# Fitting antibody loops to the aromatic face of a CSD domain-containing protein

This site on the CSD domain-containing protein poses a problem of mixed chemistry. Its strands expose aromatic rings, while lysines and polar side chains lie close beside them, so a binder has to cover a greasy surface without stranding the neighbouring charges. The binder here was an antibody Fv. All structures and binding outcomes below were predicted by computation, and none was measured.

Target: MIKGTCKWFNATKGYGFIAVEGEDDVFVHISEVQKCGITLEEGAVVTFEKQVGNNGKQSACNLALAE

Starting Fv: VH: EVQLVQSGAEVKKPGSSVKVSCKASGGTLDRYTFSWVRQAPGQGLEWMGVIIFFFGATNYAQKFQGRVTITADESTSTAYMELSSLRSEDTAVYYCARSDELSLNIVYWGQGTLVTVSS VL: NFMLTQPHSVSESPGKTVTISCTRSSGSITSALFQWYQQRPGSAPTTVIYENTKRMSGVPDRFSGSIDSSSNSASLTISGLKTEDEADYYCQSADLVKYFNVFGGGTKLTVL

Here is the predicted structure of the unmutated complex.
């Protein structure tokens, strides 16, 4: 479980980024946000896991609000 | 300055396969989504599928499921579309198209590749 | 899945204004962004409008895009029509969760 803060999320583009202290921003797709039934807004504190895509890039999964 | 340069026209027999290439410039494949869209003579634009390189994922229109394979090679910045079991009604211009970001907003178009299927 | 419905054809005289509609059959039009493409005979499509209202570089400001939530439609408006505007026009949107694109059927614009 990794803790991060939503940097921004654009629902009409279908993606956003989560800031993690001391690490690169982590991509998050709208499908992951909808799976957990939350509204993801700038400043939201979340917990998540990393998954590896085809290009070796990492994205968020198992997303949940921390508070 | 974005350019999508596709492979040349092809003439194919029914029952064969075709693989069209699309070399992209102006960024890496992992920042974009790539769609393949075809247009039969006198017809509209028909979406075939997309590769979302960042996720390592593809999705195909139901009509083409089982016949189309979309792949990409990051080292050459090239996307590919292969259509198998060709029929005469597959005669069309095949376009690759790229998004502006990781969105599905198709913004940039390749020049098109004519595939003619005839006996 | 949803459909995007466009008129089959529209015609108007040079110097006039035309509006091409693109109506989404199900789900809110605001759930994803819209693009508009121009396709001249024998040529590849080119993007004229992206993200509902943004003009591509080099597209004249007489081309504009808009969204109307009450009719669940997007519109492309071309003012000061010129003969070179004669082309096919397509709208496009997407399902962002299932990751597929939808095109409208296309509208043939004739400038008389």
């Amino acid at each position: 479980m990794i803790k991060g803060t939503c940097k921004w999320f654009n629902a009409t583009k279908g993606y956003g980024f989560i800031a993690v202290e001391g690490e690169d921003d982590v991509f998050v797709h709208i499908s992951e946000v909808q799976k957990c039934g939350i509204t993801l807004e700038e400043g939201a504190v979340v917990t998540f896991e990393k998954q590896v895509g085809n290009n070796g890039k990492q994205s968020a999964c198992n997303l949940a609000l921390a508070e | 300055e974005v350019q999508l340069v596709q492979s040349g026209a092809e003439v194919k027999k029914p029952g064969s396969s075709v693989k069209v290439s699309c070399k992209a410039s102006g960024g890496t494949l992992d920042r974009y989504t790539f769609s393949w869209v075809r247009q039969a003579p006198g017809q509209g634009l028909e979406w075939m599928g997309v590769i979302i390189f960042f996720f390592g994922a593809t999705n195909y229109a139901q009509k083409f499921q089982g016949r189309v394979t979309i792949t990409a090679d990051e080292s050459t910045s090239t996307a590919y579309m292969e259509l198998s079991s060709l029929r005469s009604e597959d005669t069309a211009v095949y376009y690759c198209a790229r998004s502006d970001e990781l969105s599905l907003n198709i913004v940039y178009w390749g020049q098109g590749t004519l595939v003619t299927v005839s006996s | 899945n949803f459909m995007l419905t466009q008129p089959h054809s529209v015609s108007e005289s040079p110097g006039k204004t035309v509006t091409i509609s693109c109506t989404r059959s199900s789900g809110s039009i605001t759930s994803a962004l819209f693009q508009w493409y121009q396709q001249r005979p024998g040529s590849a499509p080119t993007t004229v409008i992206y993200e509902n209202t943004k003009r591509m570089s080099g597209v004249p400001d007489r081309f504009s895009g808009s969204i109307d939530s009450s009719s669940n439609s997007a519109s492309l408006t071309i003012s000061g029509l010129k003969t070179e505007d004669e082309a096919d026009y397509y709208c496009q949107s997407a399902d962002l969760v299932k990751y597929f694109n939808v095109f409208g059927g296309g509208t043939k614009l004739t400038v008389l």

Binder residues carry H: for the heavy chain or L: for the light chain, and target residues have no prefix. Numbering is sequential along each chain and follows no antibody scheme.

In the starting design, H:Phe54 and H:Phe55 of CDR-H2 and H:Leu102 of CDR-H3 gathered around Phe27. H:Glu101 and L:Glu51 formed salt bridges with Lys13, and CDR-L3 met His29. Each mutant was built on, and compared with, the best design at that point, called the current lead.

## 1. H:Phe54Gln + H:Glu101Gln

The model suggested that this pair left affinity lower than at the start. H:Phe54 had rested against Phe27, Lys57 and Gln58, while H:Glu101 had engaged Lys13 and Tyr15. The mutant could not be placed reliably, so its contacts were unknown. Losing an aromatic ring, a charge or both could have been responsible.

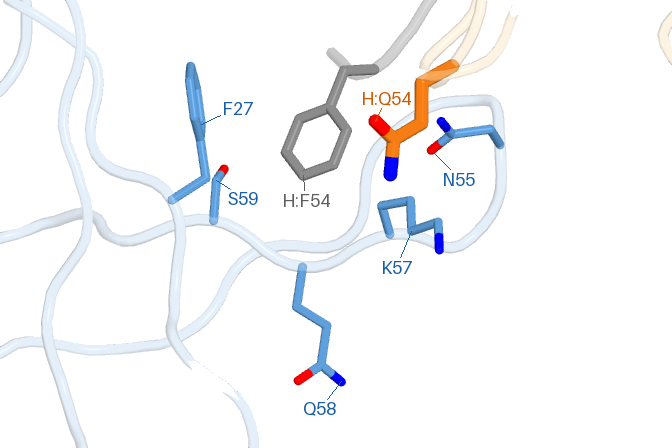
H:Phe54Gln is overlaid on the earlier pose, with the old side chain gray, the new one orange, and target residues Phe27, Asn55, Lys57, Gln58 and Ser59 blue. Only one of the repeated predictions is pictured each time, with dashes for its possible hydrogen bonds; the description keeps to bonds found in a majority of the models.

## 2. H:Phe55His + L:Leu96Phe

This mutant showed poorer predicted binding. H:Phe55 had touched Phe27 and His29, and L:Leu96 in CDR-L3 had lain against Thr12 and Lys13. Again no trustworthy pose emerged, leaving the more polar ring and the added bulk as untested explanations. The starting design remained the current lead.

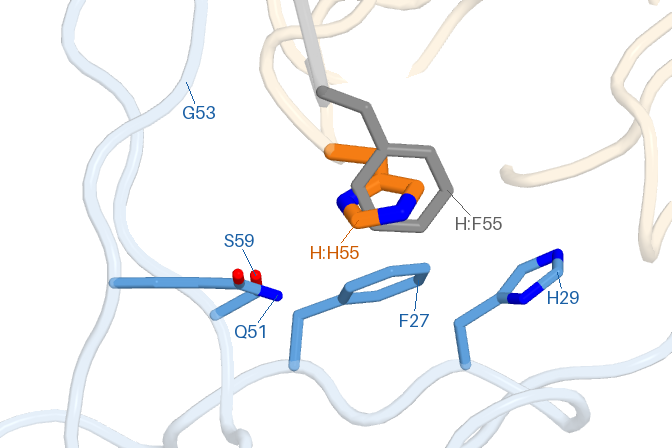
H:Phe55His is shown with Phe27, His29 and Ser59.

## 3. H:Phe54Tyr + L:Leu96Val

In silico, this mutant's affinity improved greatly over the current lead, and both mutations were carried forward. H:Tyr54 kept the packing against Phe27 and Lys57, gave up Gln58 and added a backbone hydrogen bond with Asn55. L:Val96 traded Thr12 for Gly14 while retaining Lys13 and the backbone hydrogen bond with His29.

Elsewhere, L:Leu33 reached Lys13 and L:Val97 reached Ile30, although H:Glu101 stopped packing against Tyr15. The shorter valine may have let the light chain settle closer, but neither mutation was tested alone.

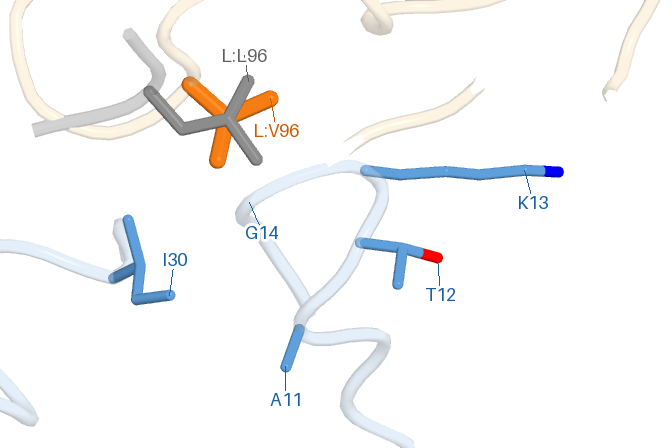
L:Leu96Val is shown with Thr12, Lys13, Gly14 and Ile30.

## 4. H:Glu101Asp + L:Tyr99Arg

The model suggested that these mutations raised affinity, and the mutant became the current lead. H:Asp101 preserved the Lys13 salt bridge but lacked the glutamate's hydrogen bond to Tyr15. In CDR-L3, L:Arg99 lay against His29 as the tyrosine had, and also hydrogen-bonded to it.

H:Leu102 gained a backbone hydrogen bond with Tyr15 and L:Val96 reached Ile30, while H:Phe55 lost a backbone bond with Asn54. A shorter acid drawing CDR-H3 inward, arginine's new polar contact, or both might explain the gain.

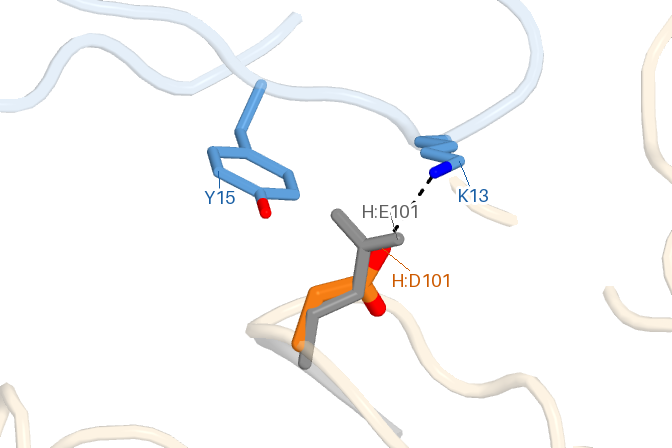
H:Glu101Asp is shown with Lys13 and Tyr15.

## 5. H:Ser103Val

The H:Ser103Val mutant showed far poorer predicted binding. At this CDR-H3 position, valine kept serine's contact with Lys13 and added Tyr15, and H:Phe55 regained its backbone bond with Asn54. However, the H:Leu102 bond with Tyr15 and the L:Val96 contact with Ile30 both disappeared. The branched side chain probably gained its own packing by displacing more useful neighbours.

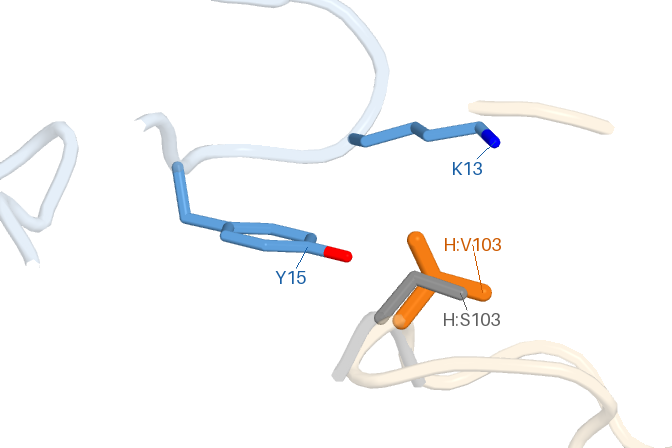
H:Ser103Val is shown beside Lys13 and Tyr15.

## 6. H:Phe55Tyr + L:Val97Ala

In silico, this mutant's affinity was about on par with the current lead, which was retained. H:Tyr55 kept the contacts with Phe27 and Ser59 and added a hydrogen bond to Gln51. In CDR-L3, alanine only grazed His29 and the adjoining helix, where valine had packed against Ile30. The effects might have cancelled, or both might have been small.

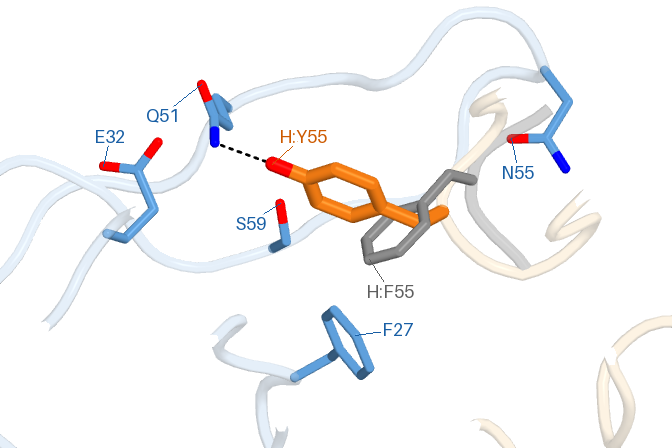
H:Phe55Tyr is shown with Phe27, Gln51 and Ser59.

## 7. H:Phe55Tyr

The model suggested that H:Phe55Tyr alone left affinity roughly where it was, and it was not kept. The tyrosine touched Phe27 without engaging Ser59 or Gln51, and L:Val97 picked up Gln34. Read with the previous mutant, this implied that the hydroxyl offered little and that L:Val97Ala had cost little.

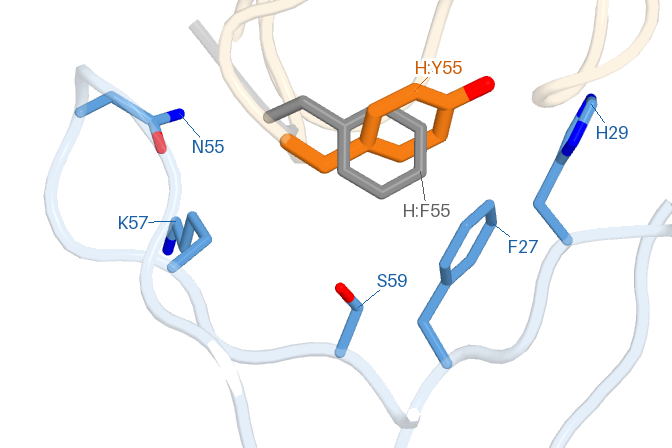
H:Phe55Tyr is shown with Phe27, His29 and Ser59.

## 8. H:Gly56Tyr + L:Arg99Leu

This mutant showed essentially unchanged predicted binding, so the current lead stood. In CDR-H2, H:Tyr56 lay against Asn54 and Asn55, which glycine had scarcely reached. L:Leu99 kept the packing with His29 but could not supply arginine's hydrogen bond. The extra surface may have offset that loss.

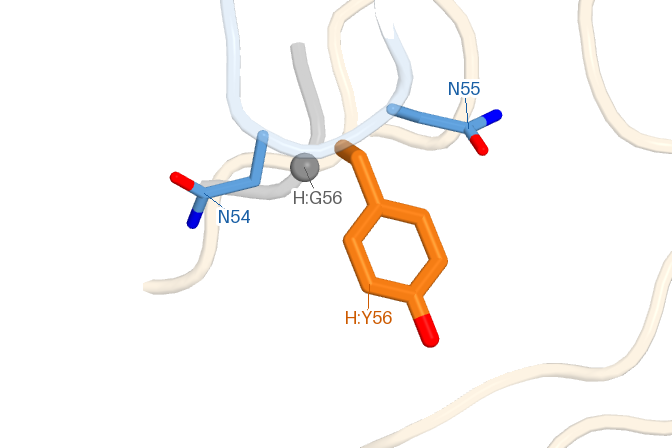
H:Gly56Tyr is shown beside Asn54 and Asn55.

## 9. H:Asp101Phe + L:Ala32Ser

In silico, this mutant's affinity declined relative to the current lead. H:Phe101 exchanged the Lys13 salt bridge for contacts with Tyr15 and Phe17, and H:Phe55 gained Lys57. In CDR-L1, L:Ser32 only brushed Thr12, as alanine had. Aromatic packing seemed a poor substitute for the charge pair, though the serine could have contributed.

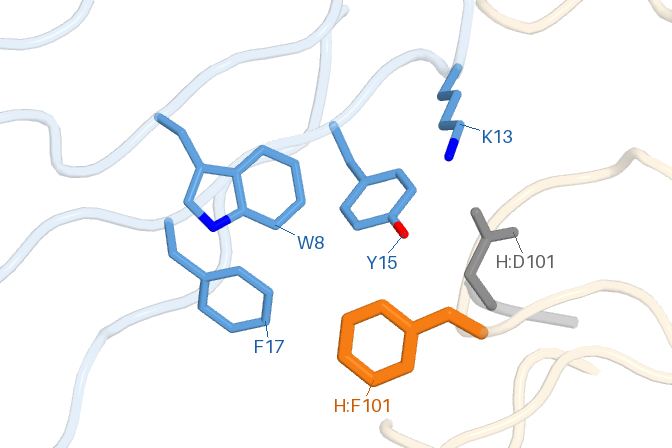
H:Asp101Phe is shown with Trp8, Lys13, Tyr15 and Phe17.

## 10. H:Phe55Ala + L:Val96Asp

The model suggested that this pair left affinity far lower than before. H:Ala55 lost Phe27 and Ser59 and found no lasting partner. L:Asp96 held on to Lys13 and the His29 backbone bond but lost Gly14 and Ile30, and it formed no salt bridge despite the nearby lysine. Both mutations removed nonpolar contact, and partly burying a carboxylate may have added to the cost.

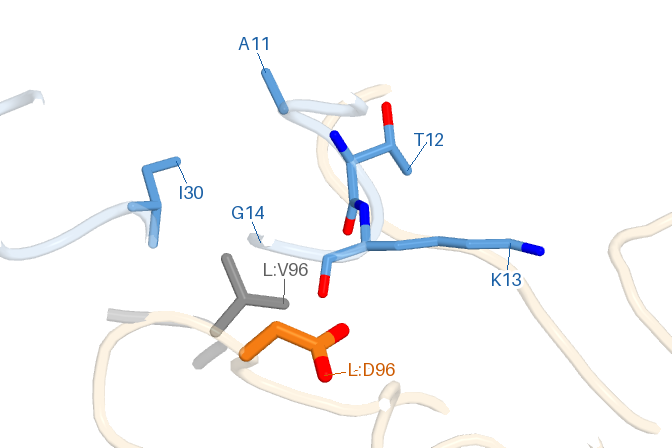
L:Val96Asp is shown with Lys13, Gly14 and Ile30.

## 11. L:Val97His + L:Arg99Leu

This CDR-L3 mutant showed poorer binding in the prediction. L:His97 kept Ile30 and added packing and a hydrogen bond with Gln34, while L:Leu99 again gave up the hydrogen bond to His29. That loss may have gone uncompensated here, or histidine may have suited the helix less well than valine. The contacts did not settle which.

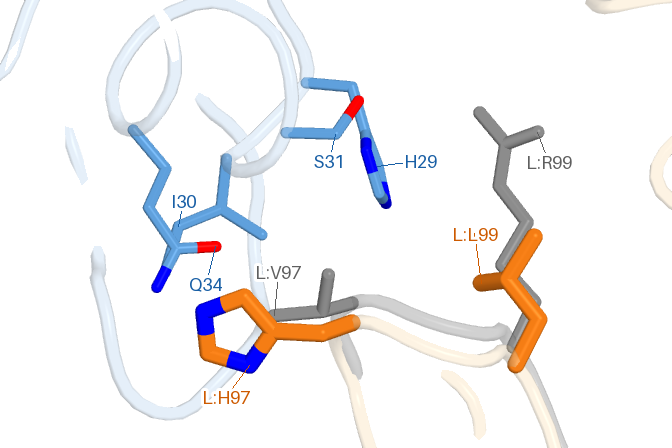
L:Val97His + L:Arg99Leu is shown with His29, Ile30, Ser31 and Gln34.

## 12. H:Asp101Trp

In silico, H:Asp101Trp lowered affinity relative to the current lead. The Lys13 salt bridge vanished, the indole made only glancing contact with Tyr15, and H:Leu102 lost its backbone bond with that tyrosine. This single mutation supported the inference that a compact acid suited the position better than a large ring.

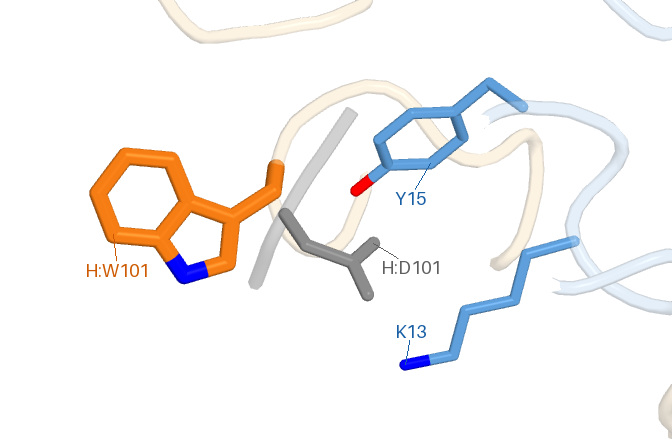
H:Asp101Trp is shown with Lys13 and Tyr15.

## 13. L:Ser31Tyr + L:Arg99Tyr

The model suggested that these mutations weakened affinity. L:Tyr31 in CDR-L1 stayed at the fringe near Thr12, much like serine. Restoring L:Tyr99 kept the His29 packing without the hydrogen bond, and both L:Val96 and L:Val97 lost Ile30. CDR-L3 appeared to have eased away from the helix, although either mutation could have caused this.

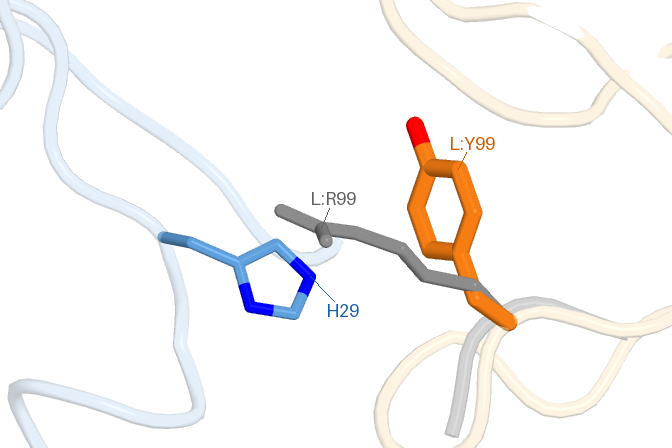
L:Arg99Tyr is shown beside His29.

## 14. H:Gly56Asn + L:Thr30Ser

This mutant showed about the same predicted binding and was not carried forward. Both positions stayed peripheral, with H:Asn56 skimming Asn54 and L:Ser30 in CDR-L1 skimming Thr12. H:Phe53 gained packing and a backbone hydrogen bond with Asn54, and H:Tyr54 bonded to the Gln58 backbone. Why these additions brought no benefit was unclear.

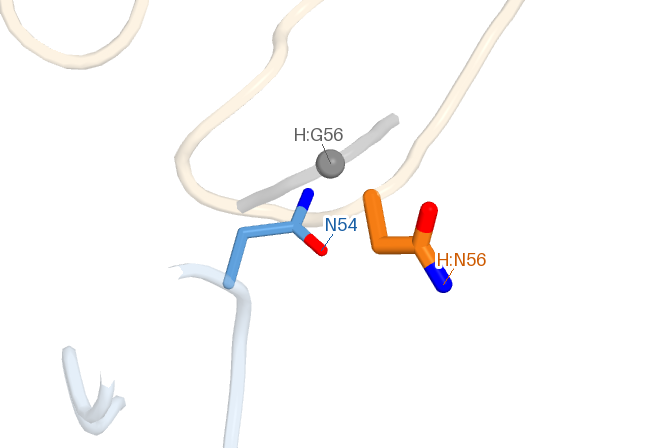
H:Gly56Asn is shown beside Asn54.

## 15. H:Phe55Val

In silico, H:Phe55Val improved affinity over the current lead, and the mutant took its place. Valine kept the Phe27 contact and released Ser59, while L:Val97 gained Gln34. A compact hydrophobic group may have covered Phe27 while letting the Fv seat more comfortably. Alanine, tried earlier in a pair, had apparently been too short to reach.

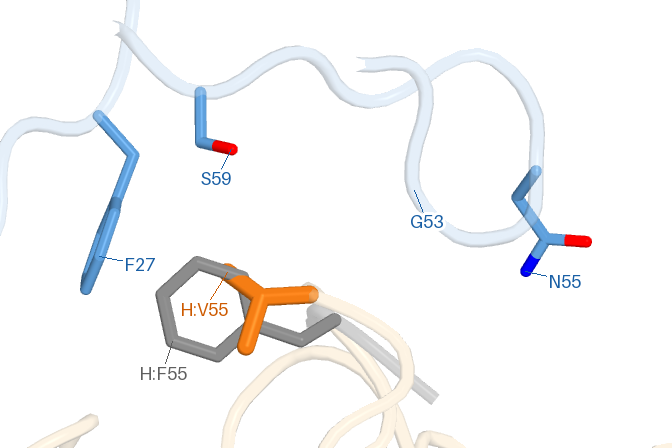
H:Phe55Val is shown with Phe27, Gly53, Asn55 and Ser59.

## 16. H:Tyr54Lys + H:Leu102Glu

The model suggested that this pair left affinity much lower than before. H:Lys54 retained the tyrosine's contacts with Phe17 and Phe27 but lost Lys57, which formed a salt bridge with framework residue H:Glu74. H:Glu102 still lay against Tyr15 and Phe27, hydrogen-bonded to Tyr15 and added Phe17, while L:Val96 lost Ile30. Since much of the contact survived, the likely penalty was stripping water from charged groups on an aromatic surface.

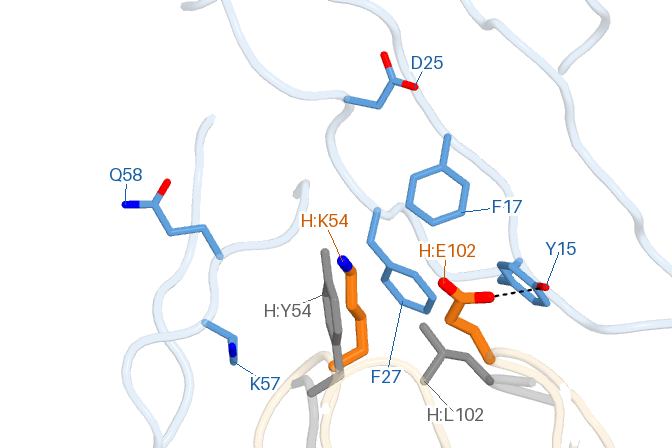
H:Tyr54Lys + H:Leu102Glu is shown with Tyr15, Phe17, Phe27 and Lys57.

## 17. H:Leu102Val + L:Ser31Gly

This mutant showed far poorer predicted binding. H:Val102 had the same partners as leucine, Tyr15 and Phe27, and L:Gly31 remained marginal near Thr12, so the local contacts did not explain the drop. Farther away, H:Tyr54 lost Lys57 and L:Val96 lost Ile30. A shorter central side chain or a more flexible CDR-L1 might have shifted the overall fit.

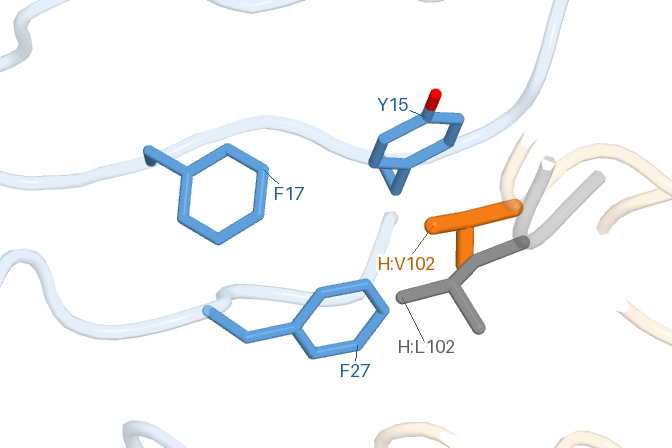
H:Leu102Val is shown with Tyr15, Phe17 and Phe27.

## The best design and what the target favored

Mutant 15 was the best overall, with predicted binding far better than the start. It carried H:Phe54Tyr + H:Phe55Val + H:Glu101Asp + L:Leu96Val + L:Tyr99Arg, and its interface was modelled with confidence.

Final Fv: VH: EVQLVQSGAEVKKPGSSVKVSCKASGGTLDRYTFSWVRQAPGQGLEWMGVIIFYVGATNYAQKFQGRVTITADESTSTAYMELSSLRSEDTAVYYCARSDDLSLNIVYWGQGTLVTVSS VL: NFMLTQPHSVSESPGKTVTISCTRSSGSITSALFQWYQQRPGSAPTTVIYENTKRMSGVPDRFSGSIDSSSNSASLTISGLKTEDEADYYCQSADVVKRFNVFGGGTKLTVL

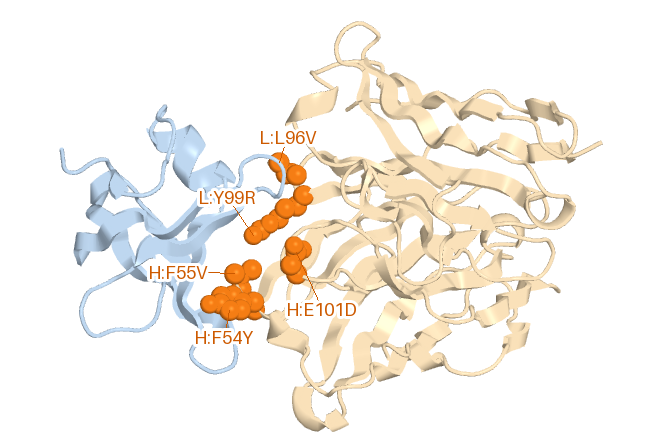
The final complex is shown with the target pale blue, the binder pale orange and the side chains that differ from the start as orange spheres.

The predictions favored uncharged, largely hydrophobic cover over Tyr15, Phe17 and Phe27, supplied by aromatic H:Tyr54, compact H:Val55 and the longer H:Leu102. Beside this patch, they favored acids around Lys13, namely the short H:Asp101 and the unvaried L:Glu51, with small H:Ser103 alongside. In CDR-L3, they favored L:Arg99 as a hydrogen-bonding partner for His29, and a small nonpolar L:Val96 between the Lys13 loop and Ile30. That contact with Ile30 disappeared in every large predicted loss, making it a useful sign of good seating.

The predictions disfavored valine in place of H:Ser103 and large rings in place of H:Asp101. Paired mutations also argued, less directly, against charges at H:Tyr54, H:Leu102 or L:Val96, and against shortening H:Leu102. Extra contacts around Asn54 and Asn55 brought no evident gain in mutants 8 and 14. Overall, the modelled target favored side chains whose size and polarity let both chains sit against it together.